# Antibody replacements against a Micrococcales HIT protein

The target was a histidine triad (HIT) family protein from Micrococcales, possibly a single domain of it. Its site consisted mostly of loops that mix hydrophobic and acidic side chains, bordered by a few strand residues.

Target sequence: MSPSAPPACSFCDISNHRGEASVAVSDELTVAFMDAYPVAPGHVLIVPRRHVPSLDDLSPVEGAALWRMTRLIARRVKAKHAPAVNLHLSDGAEAEQDVSHVHMHVVPRQGDDAVVIELPGTRVSRDELDRVAASLAED

Starting antibody Fv: VH: EVQLVQSGAEVKKPGESLKISCKGSGYGFTSNIIGWVRQMPGKGLEWMGIIGLNSGKKRYSPSFQGQVTISADKSISTAYLQWSSLKASDTAMYYCARVAVIRLYLRFWGQGTLVTVSS VL: DIQMTQSPSSLSASVGDRVTITCRASQSIPYLYNWYQQKPGKAPKLLIYANSNLQSGVPSRFSGSGSGTDFTLTISSLQPEDFATYYCQQSYLQRITFGQGTKVEVK

Structure prediction before any mutation:
């Protein structure tokens, strides 16, 4: 990654009206647009307008704006397309982030839909849970 | 590191049942979604279906709906592929793969299980 | 369902050649493609995801690109380890389909 030049970014292009997208809602700090490769009909992406590659770079004001837009979109999706949503955000390549620009997925869900979204789950002892929790409480 | 380990090769006769397994291991914040892919001898890759290990929620490719059963045991992180009555045309290599949550690309693949069905 | 057609189905090439493989979807809407490499006797491995992202450990001679319904995998300078079969794949609405494969053989 070159530290001296911003990389080309399709989400930046969309946020600055240089990219093709079906924009649903936007405000000063964020843009919500339709995912062109949806998990389910009505799948929405919400991004900060600024090129923010990771959560570490997302300012508190931008985080609040991102969450506010997410709430709005989720409410509208539930009013118009499906009774429920999944919210999904991957931060880092190991979490399968495919664009280095923070983006929140809002995925419409219905009770008997064919969509499969899951997180790994493994039973862990209370002692291990307590140790990990204590570790996270420290700087 | 995510690893998928499949059960060993099987030699069967037509009409017999079979259940093969795909056990996941390794730590990581990745999807808990397993897909099954068939590859008949000398042929390409064919999508069979997908299952979420926690929920057991599954979806079959139309070509495989009613032909196989996909299932899971979340307590041992294992997905299964099962036939009630094998046919000679089921002779193939069967792969499992960990499927990325949103874009559904097949990030990690098992080593494959060769199933041979002959009279 | 969306059918994926790869072109060519096979090709012969020499080390150092530029190789291009095309994948076309049966419907006119654009799709993001993933690409896999499979060597004889081995499981497939992910090469490129979401059109143009290289999977970790994949050499930079591999690239993906596309517009409309046509997407390509390019090997800029073929190496001996690149003789393999290549598959494209898409997953619109969680419905996964593969192309039929392209075998790259030594000339």
């Amino acid at each position: 990654m070159s530290p001296s030049a911003p990389p080309a970014c399709s989400f930046c292009d969309i946020s600055n009206h240089r990219g093709e997208a079906s924009v649903a809602v936007s405000d000063e700090l964020t843009v919500a647009f339709m995912d062109a490769y949806p998990v389910a009909p009505g799948h929405v992406l919400i991004v900060p307008r600024r090129h923010v590659p990771s959560l570490d770079d997302l300012s508190p004001v931008e985080g609040a704006a991102l969450w506010r837009m997410t709430r709005l979109i989720a409410r509208r999706v539930k009013a118009k397309h499906a009774p429920a949503v999944n919210l999904h955000l991957s931060d880092g390549a190991e979490a399968e982030q495919d664009v280095s620009h923070v983006h929140m997925h809002v995925v419409p869900r219905q009770g008997d839909d064919a969509v499969v979204i899951e997180l790994p789950g493994t039973r862990v002892s209370r002692d291990e849970l307590d140790r990990v929790a204590a570790s996270l409480a420290e700087d | 590191e995510v690893q998928l380990v499949q059960s060993g090769a099987e030699v069967k006769k037509p009409g017999e049942s079979l259940k093969i397994s795909c056990k996941g291991s390794g730590y990581g914040f990745t999807s808990n979604i397993i897909g099954w892919v068939r590859q008949m001898p000398g042929k390409g890759l064919e999508w069979m279906g997908i299952i979420g290990l926690n929920s057991g929620k599954k979806r079959y490719s139309p070509s495989f709906q009613g032909q196989v059963t996909i299932s899971a045991d979340k307590s041992i992180s294992t997905a299964y592929l099962q036939w009630s009555s094998l046919k000679a045309s089921d002779t193939a290599m069967y792969y499992c793969a960990r499927v990325a949550v949103i874009r559904l690309y097949l990030r990690f693949w098992g080593q494959g299980t060769l199933v041979t069905v002959s009279s | 369902d969306i059918q994926m057609t790869q072109s060519p189905s096979s090709l012969s090439a020499s080390v150092g050649d530029r190789v291009t493989i095309t994948c076309r979807a049966s419907q006119s809407i654009p799709y993001l493609y993933n690409w896999y490499q499979q060597k004889p006797g081995k499981a497939p491995k992910l090469l490129i995801y979401a059109n143009s992202n290289l999977q970790s450990g994949v050499p930079s001679r591999f690239s993906g690109s596309g517009s409309g319904t046509d997407f390509t995998l390019t090997i800029s300078s073929l190496q001996p380890e690149d003789f393999a079969t290549y598959y494209c794949q898409q997953s619109y609405l969680q419905r996964i389909t593969f192309g039929q494969g392209t075998k790259v053989e030594v000339k």

H: and L: mark the antibody's heavy and light chains, each numbered sequentially; unprefixed residues belong to the target. All structures and binding outcomes here were computed, not measured. Each step was compared with the baseline, the best design up to that point.

## Step 1

With H:G52S, H:L53F and L:S91N, the design was predicted to bind worse. It had no reliable pose, so its new contacts were unknown. In the baseline's CDR-H2, H:G52 grazed V116 and E118, and the H:L53 backbone hydrogen-bonded to E118; L:S91 had no steady partner. Added bulk may have crowded CDR-H2.

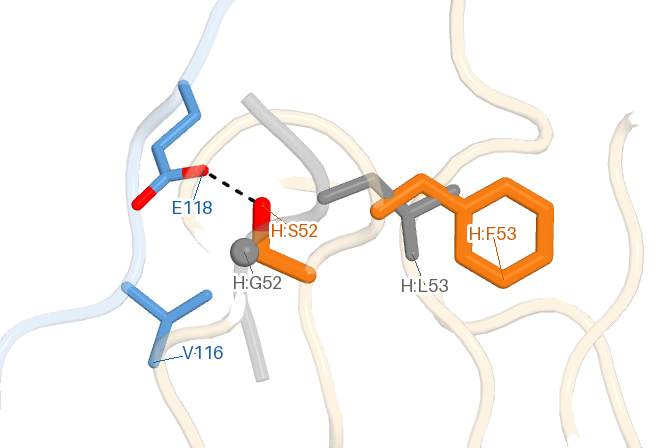
H:G52S and H:L53F near V116 and E118, with old side chains gray, new ones orange and target residues blue. Throughout, dashed lines are the polar contacts of just the one model drawn; the text counts only contacts that most of the models share.

## Step 2

H:F29W and H:T30R, in CDR-H1, left predicted binding about level, and the baseline stayed. H:F29 had rested against L119 and H:T30 had brushed E96, whereas both new residues only skimmed P120. Elsewhere, H:R98 gained a salt bridge with E96, and L:N53 a hydrogen bond to the D98 backbone. These gains may have offset the lost packing.

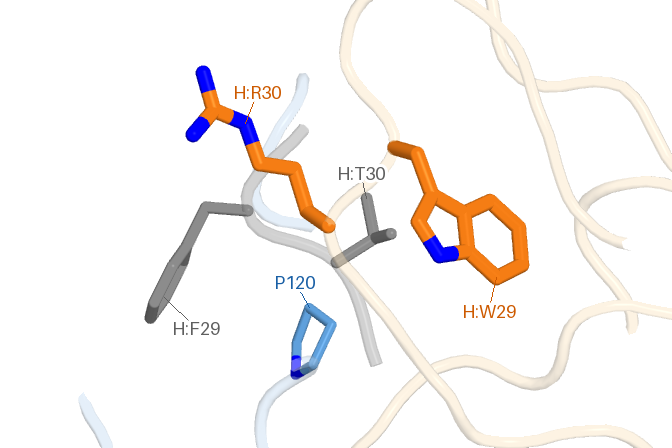
H:F29W and H:T30R beside P120, with the old binder laid onto the new pose.

## Step 3

The combination of H:R59Y, H:A100I and H:R103F came out behind in the prediction. H:R59 had lain against A114, and H:A100 had just reached E96. In CDR-H3, H:R103 had formed salt bridges with D35 and D98 and hydrogen-bonded to the Y37 backbone. Phenylalanine can do neither, a plausible cause, though the variant's placement was uncertain.

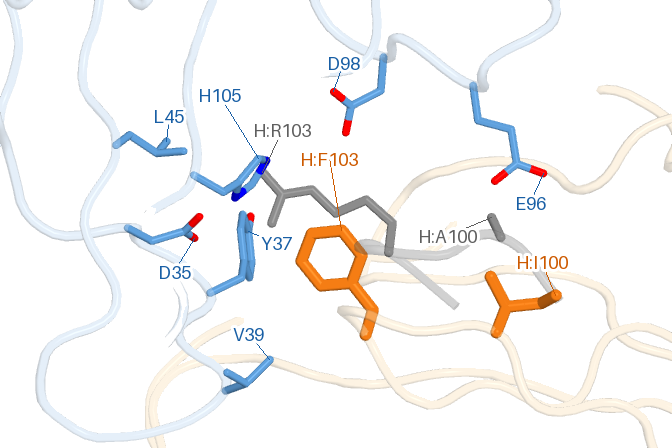
H:R103F and H:A100I with target residues including D35, Y37, E96 and D98.

## Step 4

Introducing H:Y105I and H:R107D into CDR-H3 gave a poorer predicted binder, without a trustworthy pose. H:Y105 had only grazed E96, but H:R107 had formed a salt bridge with it. Aspartate probably turned that attraction into repulsion.

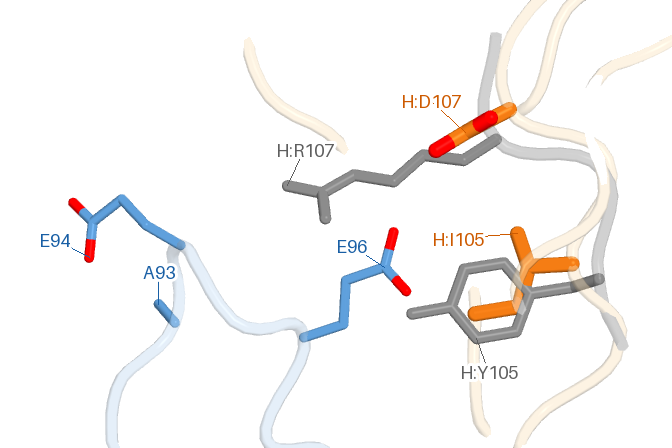
H:R107D and H:Y105I near A93, E94 and E96.

## Step 5

Together, H:I102R and L:Y92F were expected to hurt. H:I102 had nestled against V39 and H88, and L:Y92 against P38. No dependable structure emerged, but a long, charged arginine seemed a poor substitute for compact hydrophobic packing. The lost tyrosine hydroxyl could also have mattered.

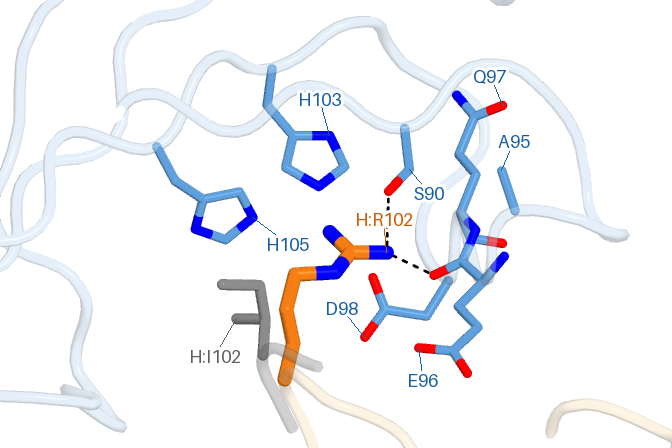
H:I102R with target residues including E96, D98, H103 and H105.

## Step 6

The variant carrying L:Y49K and L:Q94V was predicted to bind worse and could not be placed with confidence. Framework residue L:Y49 had only brushed D98. L:Q94, in CDR-L3, had contacted V39 and V115 and hydrogen-bonded to the V116 backbone. Valine, shorter and nonpolar, likely could not fill both roles.

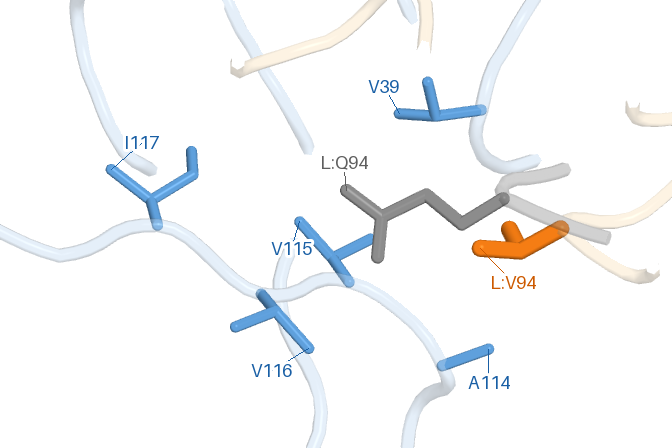
L:Q94V near V39, V115 and V116.

## Step 7

H:R103D with L:A50W came out behind in the prediction, its pose unresolved. Aspartate put a negative charge where arginine had bridged D35 and D98, while tryptophan enlarged a CDR-L2 residue at the edge of D98. As in step 3, losing the arginine was a reasonable suspect, though it was never tested alone.

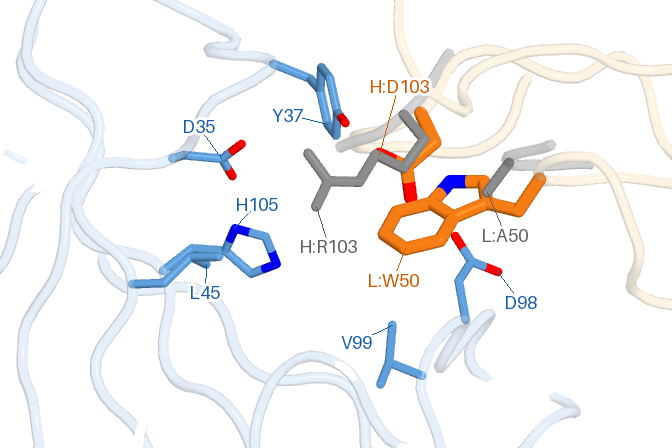
H:R103D and L:A50W near D35, Y37 and D98.

## Step 8

Pairing L:A50E with L:L93V was expected to hurt. L:L93 had shared a backbone hydrogen bond with P38 and fitted against P38, A40 and P41. With no credible pose, the cause remained open: valine may have been too short for that surface, or glutamate may have been repelled by D98.

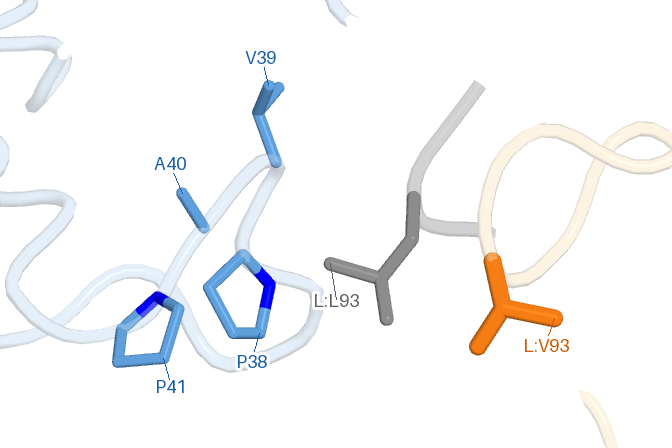
L:L93V beside P38, V39, A40 and P41.

## Step 9

H:N32T, H:G52D and L:Q90V produced a poorer predicted binder with an uncertain placement. H:N32 had leaned on P120, and L:Q90 had lacked a steady contact. As in step 1, a side chain at H:52 may have been hard to accommodate, and this one also brought negative charge near E118.

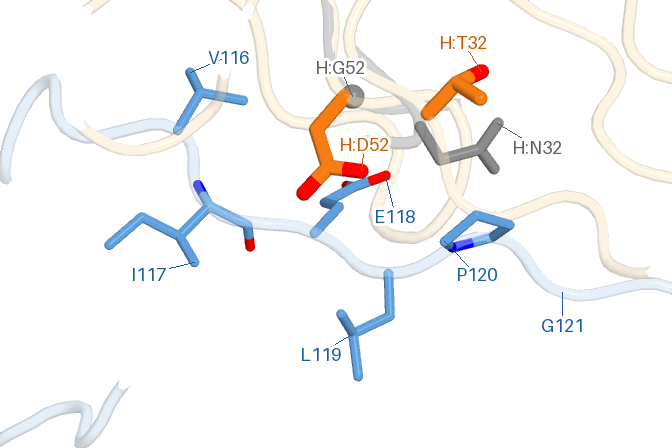
H:N32T and H:G52D near V116 through G121, with the variant laid onto the earlier design's pose.

## Step 10

After H:N54L and L:L93Q, predicted binding was worse, and no reliable complex was obtained. H:N54 had hydrogen-bonded to E118 through its own backbone and to the L119 backbone through its side chain; leucine cannot make the latter bond. Polar glutamine may also have suited the proline-rich patch less well than L:L93.

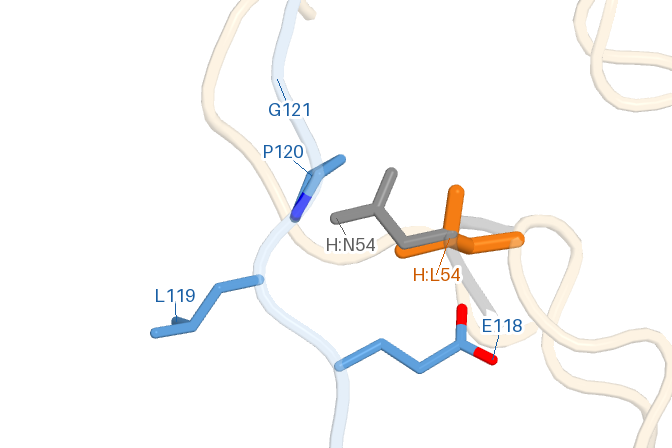
H:N54L beside E118, L119, P120 and G121.

## Step 11

H:N32D, L:P30I and L:Y31H came out ahead in the prediction, and all three entered the baseline. H:D32 lay against E118 and L119 as well as P120, the asparagine's partner. In CDR-L1, L:H31 added A36 to the tyrosine's contact with Y37, while position 30 traded a glancing contact with A36 for one with Y37. L:A50 also settled against D98, and L:N53 hydrogen-bonded to that residue's backbone. Broader contact probably helped, although no single replacement could be credited.

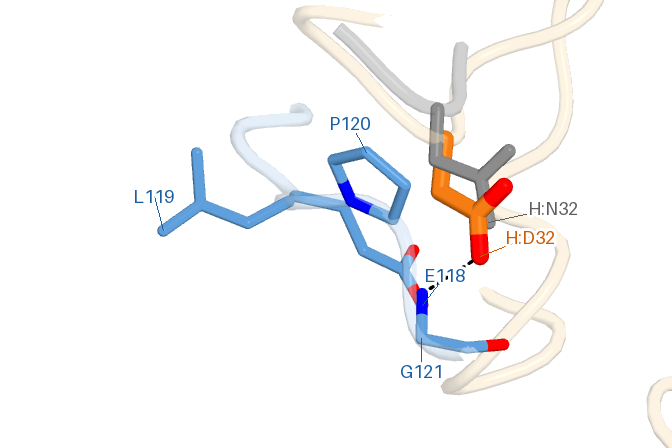
H:N32D beside E118, L119, P120 and G121.

## Step 12

H:L53R and L:L32P were predicted to bind worse than this baseline. Both leucine and arginine at H:53 only skimmed E118. L:L32 had pressed against Y37 and hydrogen-bonded to it through the backbone, whereas proline hardly reached it. H:D32 also lost its packing with E118 and L119. Proline's rigid ring and missing backbone NH may have disrupted the hold on Y37.

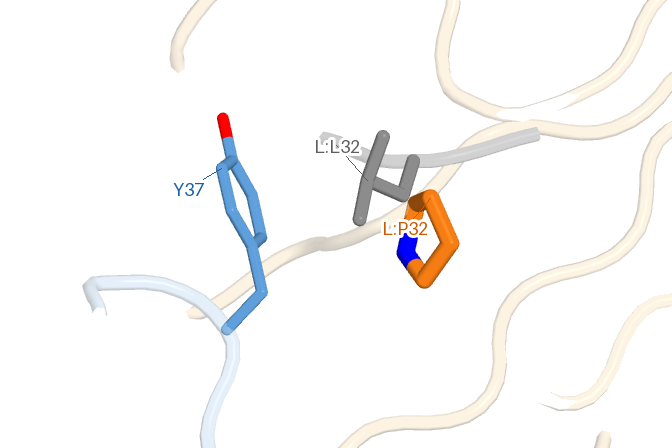
L:L32P beside Y37.

## Step 13

H:R59P and H:A100S were expected to help and were carried forward. Arginine had rested against A114, while proline met V116. H:A100 had by then been in close contact with E96, which serine only grazed. The small nonpolar ring may have suited V116 better than arginine or the tyrosine of step 3, though its effect was not isolated.

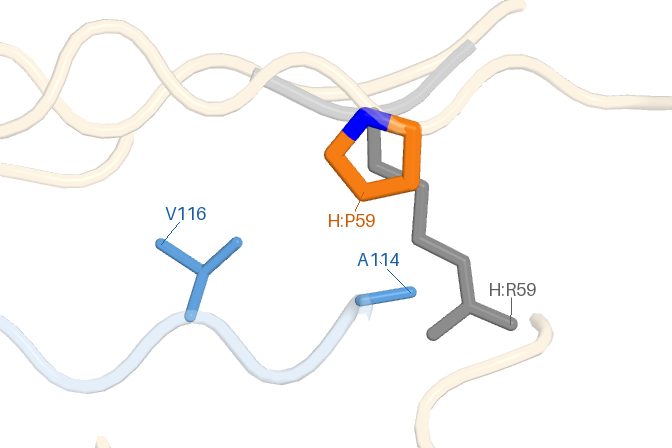
H:R59P near A114 and V116.

## Step 14

Adding H:V99S and L:I29F gave a better predicted binder, and both were kept. Neither residue at H:99 touched the target steadily, and both at L:29 merely brushed A36 and Y37. Elsewhere, H:V101 gained contact with L119 while H:I102 lost V39. These contacts did not clearly explain the improvement.

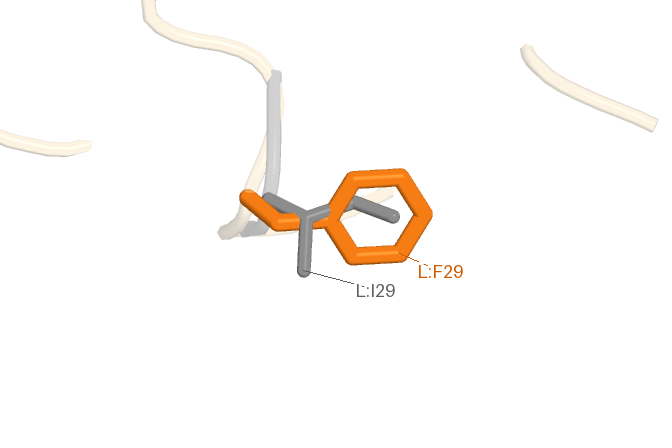
L:I29F, with no target residue close enough to be drawn.

## The best design

The step 14 design was the best overall and was predicted to bind far better than the start, with moderate confidence in its interface. It carried H:N32D, H:R59P, H:V99S, H:A100S, L:I29F, L:P30I and L:Y31H.

Final Fv: VH: EVQLVQSGAEVKKPGESLKISCKGSGYGFTSDIIGWVRQMPGKGLEWMGIIGLNSGKKPYSPSFQGQVTISADKSISTAYLQWSSLKASDTAMYYCARSSVIRLYLRFWGQGTLVTVSS VL: DIQMTQSPSSLSASVGDRVTITCRASQSFIHLYNWYQQKPGKAPKLLIYANSNLQSGVPSRFSGSGSGTDFTLTISSLQPEDFATYYCQQSYLQRITFGQGTKVEVK

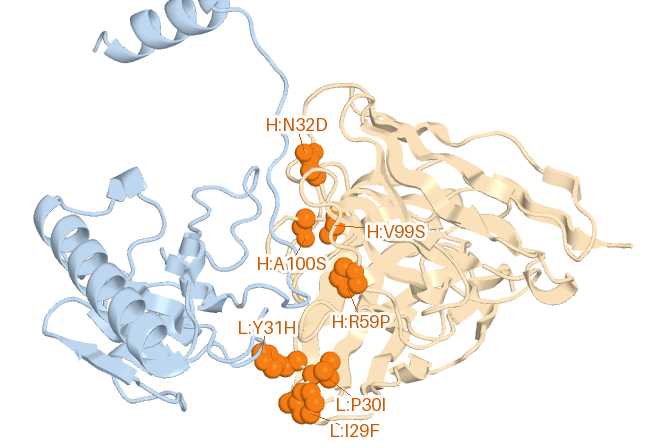
The final complex, with the target pale blue, the binder pale orange and side chains differing from the start as orange spheres.

## What the target wanted

The predictions favored positive charge at the acidic loops: H:R103 for D35 and D98, H:R107 for E96, and H:K57 for D113, despite nearby R109. They favored nonpolar side chains at H:I33, H:I50 and H:P59 against V116, H:V101 and H:I102 against H88, and L:L93 against P38 and A40.

Hydrogen bonds anchored the rest. E118 engaged the backbones of H:D32 and CDR-H2, plus the H:S55 hydroxyl, while L:Q94 reached the V116 backbone. Y37 was held by L:I30, L:H31, L:L32 and L:Y92 through packing and backbone bonds.

The predictions disfavored designs that removed either interface arginine, enlarged H:G52, replaced L:L93, put proline at L:32, or placed a bulky or acidic residue at L:50. Because replacements always came in groups, each of these cautions remained an inference.